The nanobody covered a stretch of β-strands and neighboring loops on a DUF1573 domain-containing protein from Desulfobacterales. This surface mixed small polar serines and threonines with charged side chains and a few hydrophobic ones.

Target sequence: MSTSGYGGHSVRKIMKVHTNDPAQSLIRIELIGQVKTFVRLSPGHIELSGKAGQKITSTMTITPVDQEIDFKITQSTARDKQNIRFEIKRNDQDAGSPFYELIVENIKNDPGIYADLITIWTDTSRKIPIRVFGNITQ

Starting nanobody: EVQLVESGGGLVQAGGSLGLSCSASGLTLSNVANGWYRQAPGKQREFVARIYNAGNARYADTVKGRFTISRDNAKNTVYLQMNSLKPEDTAVYYCSSRVGLDDHYWGQGTLVTVSS

All structures and outcomes here came from computation, not from measurement. Each round made substitutions in the template, the best nanobody so far. Residues are numbered sequentially along each chain, not by an antibody scheme, and belong to the nanobody unless assigned to the target.

Round 1 changed tyrosine 52 to lysine and aspartate 103 to tryptophan. In CDR2, Tyr52 had rested against the target's Thr59, Thr61, Phe99 and Glu101, hydrogen-bonding to the glutamate; in CDR3, Asp103 had formed a salt bridge with target Lys55. The variant ranked far worse. No reliable binding pose emerged, perhaps because aromatic packing and a charge pair were removed together.

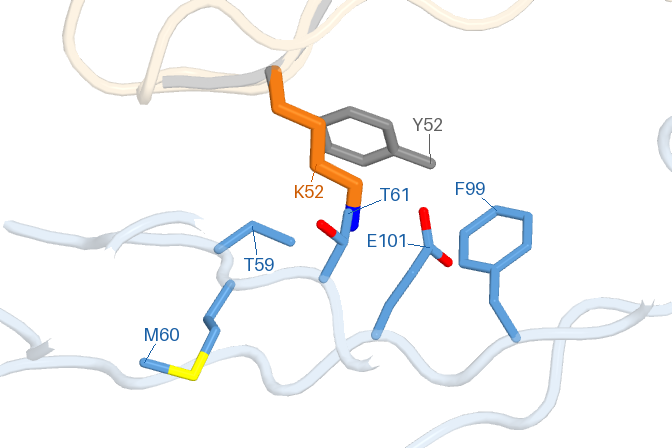
Tyrosine 52 (gray) to lysine (orange), overlaid on the template's pose, with target residues including Thr59, Thr61 and Glu101 in blue. Here and below, any dashes link polar atoms that lie close in one sampled model; only those that persist from model to model count as bonds in the text.

Round 2 took asparagine 53 to glutamine and arginine 58 to valine, both in CDR2, where they had touched the target's Ser58 and Phe99, respectively. The pair was predicted to stabilize the complex and entered the template. Gln53 added a hydrogen bond to target Ser58, plausibly through its longer reach, while Val58 kept the phenylalanine contact with a compact nonpolar group.

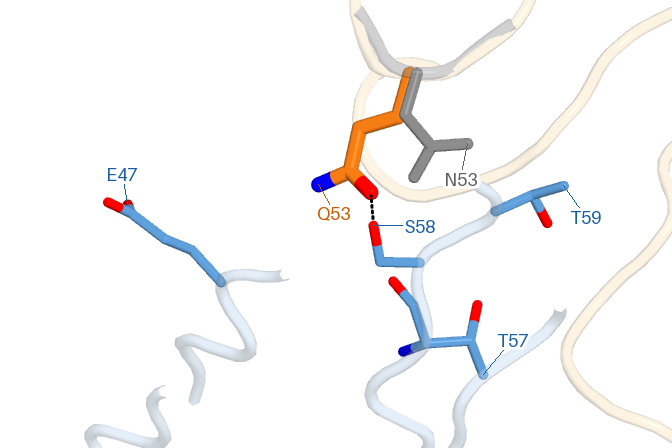
Asparagine 53 to glutamine, beside target Thr57, Ser58 and Thr59.

In round 3, glutamine 53 to glycine and aspartate 103 to valine replaced partners of the target's Ser58 and Lys55. This design ranked far worse. Gly53 only grazed target Thr59, and Val103 found no lasting partner. New CDR1 contacts apparently could not offset the missing hydrogen bond and salt bridge.

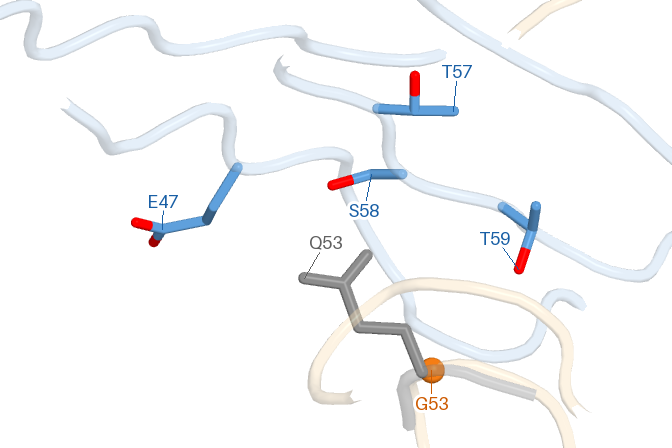
Glutamine 53 to glycine, near target Thr57, Ser58 and Thr59.

Round 4 combined tyrosine 52 to tryptophan with histidine 104 to asparagine. The tyrosine had hydrogen-bonded to target Glu101, whereas His104 in CDR3 had scarcely reached target Lys89. The prediction was a strongly destabilized complex. Its pose was uncertain, but tryptophan's larger ring, lacking a hydroxyl, may have fitted the site poorly.

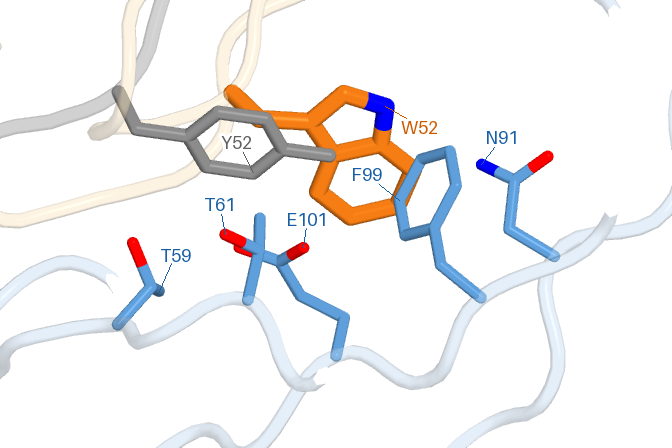
Tyrosine 52 to tryptophan, among target Thr59, Thr61, Phe99 and Glu101.

Round 5 changed glutamine 53 to glutamate and alanine 57 to isoleucine. Gln53 had bonded to target Ser58; Ala57, also in CDR2, had no consistent contact. The variant ranked better and became the template. In a shifted pose, Glu53 hydrogen-bonded to the target's Thr57 and Thr59, including the latter's backbone. Carboxylates readily accept bonds from hydroxyls and backbone amides, which may explain the gain, although Ile57, without a steady partner, could have helped indirectly.

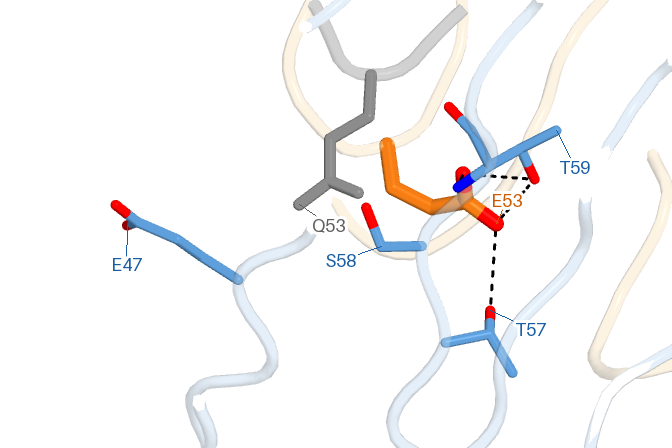
Glutamine 53 to glutamate, with target Thr57, Ser58 and Thr59.

Round 6 paired tyrosine 52 to aspartate with valine 58 to tryptophan. Tyr52 had lain against the target's Thr59, Thr61 and Glu101, and Val58 against its Thr61 and Phe99. Together the substitutions were predicted to destabilize the complex greatly. The nanobody could not be placed reliably; repulsion from target Glu101 and crowding by tryptophan were both plausible causes.

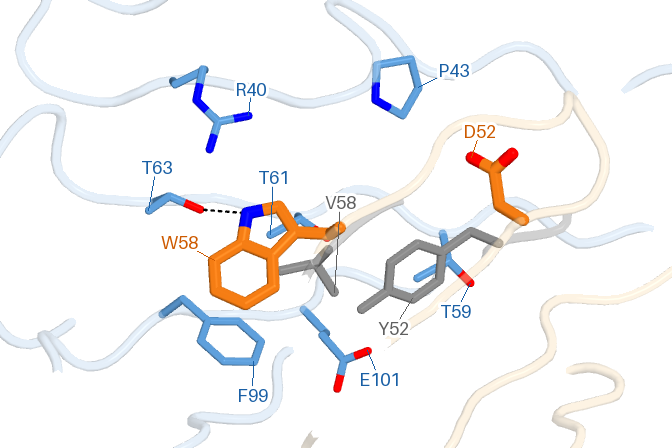
Tyrosine 52 to aspartate and valine 58 to tryptophan, near target Thr61, Phe99 and Glu101.

Round 7 altered CDR3, taking leucine 101 to isoleucine and histidine 104 to tyrosine. Leu101 had touched the target's Arg85, Glu87, Ile103 and Glu105, its backbone bonding to target Lys89; His104 had no regular partner. Ranking better, this design became the template. Ile101 lay against the target's Arg85, Phe86 and Glu87 and added a bond from its backbone to target Glu105, while Tyr104 remained unengaged. The pose also moved, letting Thr28 and Asn31 in CDR1 bond to target Gln54, so the benefit may have come from overall fit.

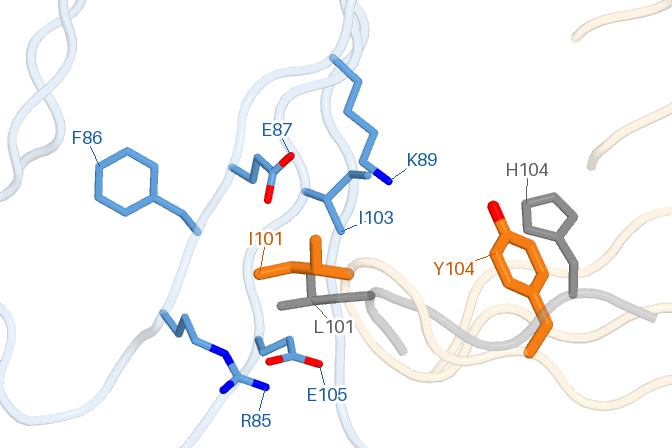
Leucine 101 to isoleucine and histidine 104 to tyrosine, with target Arg85, Phe86, Glu87 and Lys89.

Round 8 introduced arginine 98 to glutamate and valine 99 to leucine in CDR3. Arg98 had formed a salt bridge with target Glu101, bonded to target Thr59 and touched target Ile103; Val99 had leaned on target Lys55. The result ranked far worse. No dependable pose was found, probably because charge reversal turned an attraction into a repulsion, though leucine may have contributed.

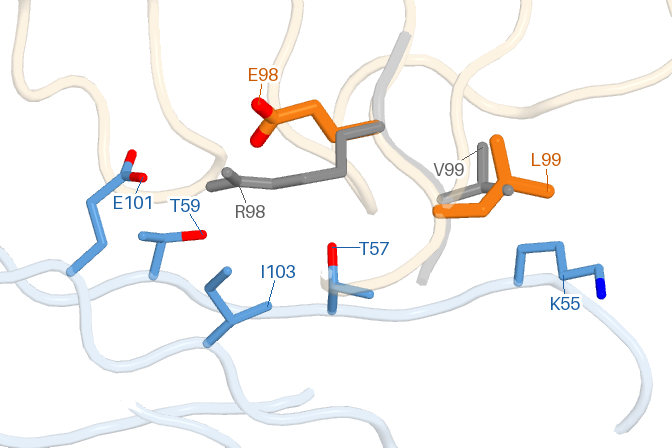
Arginine 98 to glutamate and valine 99 to leucine, overlaid on the template's pose by target Lys55, Thr59 and Glu101.

Round 9 changed glutamate 53 to tyrosine and valine 99 to threonine. Glu53 had hydrogen-bonded along the target strand from Thr57 to Thr59, and Val99 had met target Lys55. Severe destabilization was predicted. The pose was unresolved, but a bulky ring seemed unlikely to reproduce the carboxylate's network.

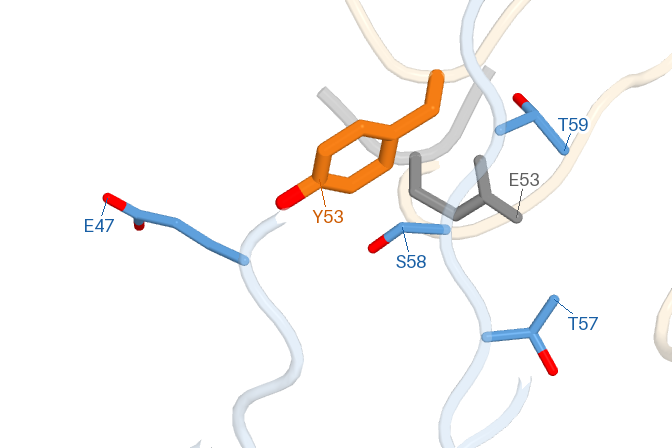
Glutamate 53 to tyrosine, beside target Thr57, Ser58 and Thr59.

Round 10 took asparagine 31 to aspartate and glycine 100 to aspartate. Asn31 had engaged the target's Gln54, Ile56 and Thr57, while Gly100 in CDR3 had brushed its Thr57 and Glu105. This pair ranked far worse. No convincing pose remained; possibly the added negative charge was unwelcome near target Glu105, or position 100 lacked room for a side chain.

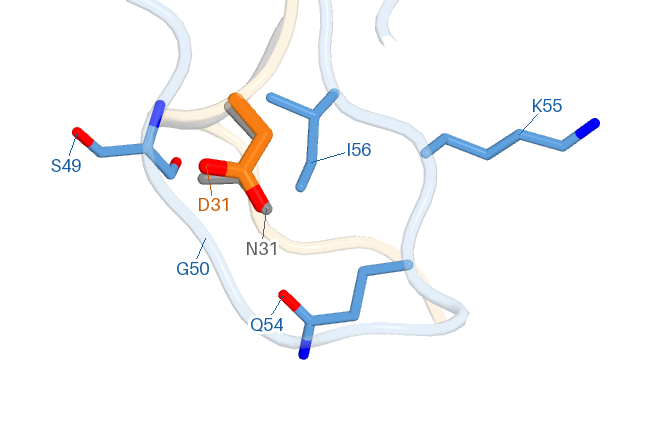
Asparagine 31 to aspartate, overlaid on the template's pose near target Gln54, Lys55 and Ile56.

In round 11, threonine 28 to glutamate accompanied tyrosine 59 to aspartate. Thr28 had bonded to target Gln54, and Tyr59 in CDR2 had skimmed the target's Asp94 and Ala95. The ranking hardly moved, and the template stayed. Both new residues made only glancing contact, suggesting that the threonine's hydrogen bond was dispensable.

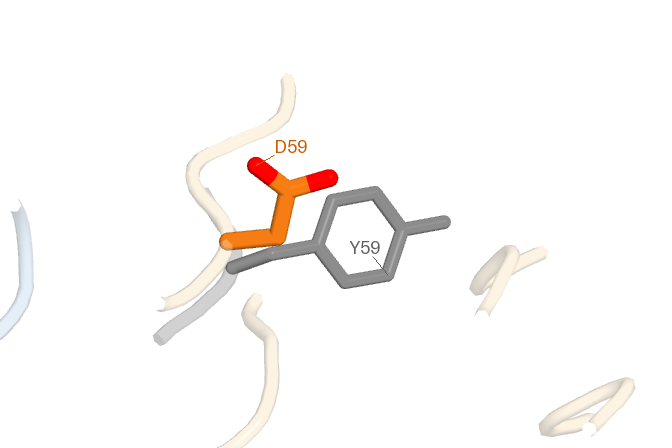
Tyrosine 59 to aspartate, with no target residue close enough to draw.

Round 12 restored two starting residues, changing glutamate 53 to asparagine and isoleucine 101 to leucine. The outgoing side chains had covered the target's Thr57 to Thr59 and Arg85 to Glu87, respectively. The reversal was predicted to destabilize the complex substantially. Asn53 still bonded to its target strand but missed the threonine hydroxyls, and Leu101 settled against the target's Phe86 and Ile103. Shorter reach and altered packing may both have mattered.

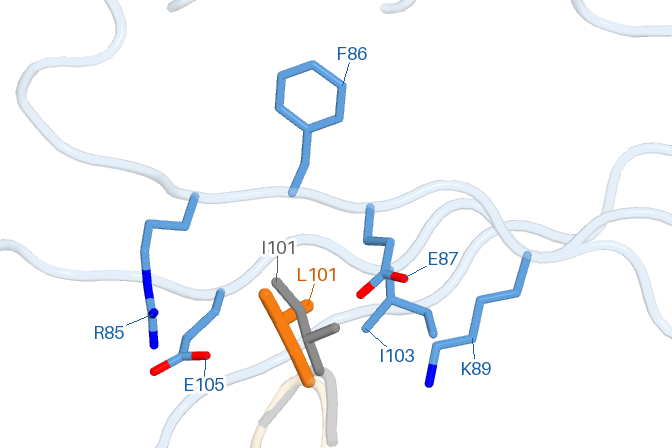
Isoleucine 101 to leucine, among target Arg85, Phe86, Glu87 and Ile103.

Round 13 changed tyrosine 52 to serine and asparagine 56 to phenylalanine in CDR2. Tyr52 had contacted the target's Thr59, Thr61 and Glu101, and Asn56 the backbone of target Ser42. The design ranked worse. Ser52 hardly reached the target, Phe56 lay against the target's Ser42 and Pro43, and the pose shifted at the expense of CDR1 contacts. The new packing apparently did not replace the tyrosine's.

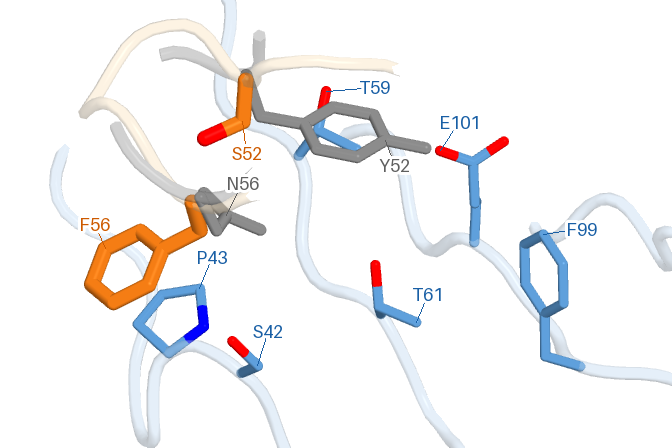
Tyrosine 52 to serine and asparagine 56 to phenylalanine, with target Ser42, Pro43, Thr59 and Glu101.

Round 14 tried valine 58 to leucine and isoleucine 101 to arginine, replacing residues that had touched the target's Phe99 and its Arg85 to Glu87 stretch. Predicted stability was essentially unchanged, so the template was kept. Leu58 preserved the phenylalanine contact, and Arg101 lay along the target's Glu87, Lys89 and Ile103. A new bond from Tyr104 to target Lys89 perhaps helped balance the loss of Asp102's salt bridge to that lysine.

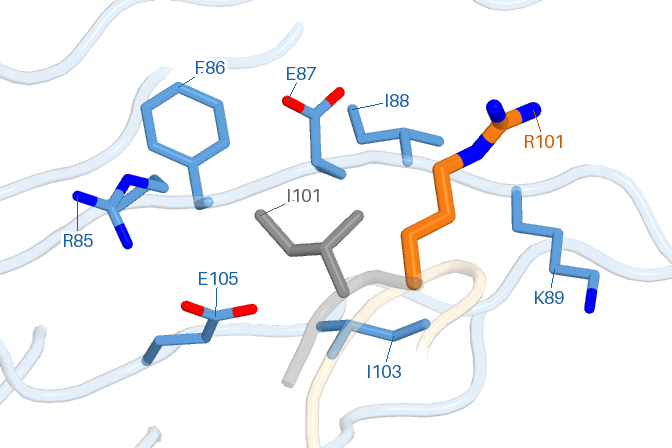
Isoleucine 101 to arginine, near target Glu87, Lys89 and Ile103.

Round 15 took arginine 50 to glycine and valine 99 to glutamine. Arg50 in CDR2 had formed salt bridges with the target's Asp94 and Glu101; Val99 had touched target Lys55. The variant ranked about level and was not carried forward. Gln99 kept the lysine contact, while Gly50 had no steady partner. The pose shifted, bringing framework Phe47 against target Phe99, but the contacts did not clearly explain why losing the bridges cost so little.

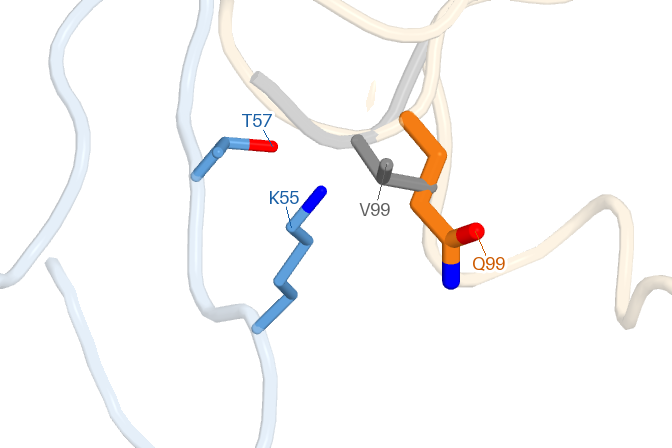
Valine 99 to glutamine, beside target Lys55 and Thr57.

Round 16 changed threonine 28 to isoleucine and alanine 33 to valine in CDR1. Thr28 had bonded to target Gln54, and Ala33 had lightly touched the target's Thr57 and Thr59. The substitutions were predicted to destabilize the complex. Ile28 disengaged, and Asn31 lost contacts including its backbone pairing with target Thr57, suggesting that the larger side chains had displaced the loop.

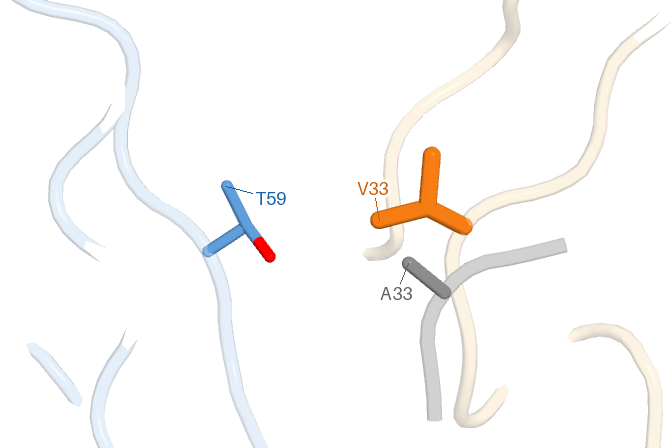
Alanine 33 to valine, next to target Thr59.

The best design overall was the template from round 7, carrying Glu53, Ile57, Val58, Ile101 and Tyr104. It ranked far better than the starting nanobody, and its interface was predicted with confidence.

Final nanobody: EVQLVESGGGLVQAGGSLGLSCSASGLTLSNVANGWYRQAPGKQREFVARIYEAGNIVYADTVKGRFTISRDNAKNTVYLQMNSLKPEDTAVYYCSSRVGIDDYYWGQGTLVTVSS

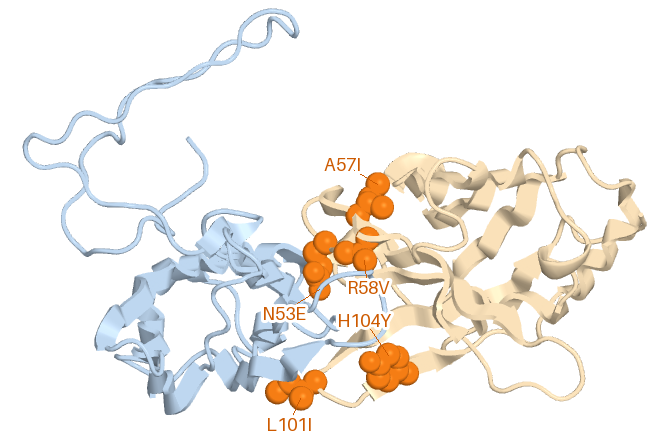
The final complex, with the target pale blue, the nanobody pale orange and side chains that differ from the start as orange spheres.

Against this target, the predictions favored a binder with tyrosine at 52 and arginine at 98 meeting target Glu101, and glutamate at 53 bonding along the target's Thr57 to Thr59. They also favored a modest aliphatic side chain at 58 against target Phe99, aspartate at 103 opposite target Lys55, and isoleucine at 101, although arginine was tolerated there. They disfavored replacing Tyr52, shortening position 53 or making it aromatic, putting acids at 98 or at 31 and 100 together, and enlarging 28 and 33 with hydrophobic groups. Because substitutions always came in pairs, each preference at a single position remained an inference.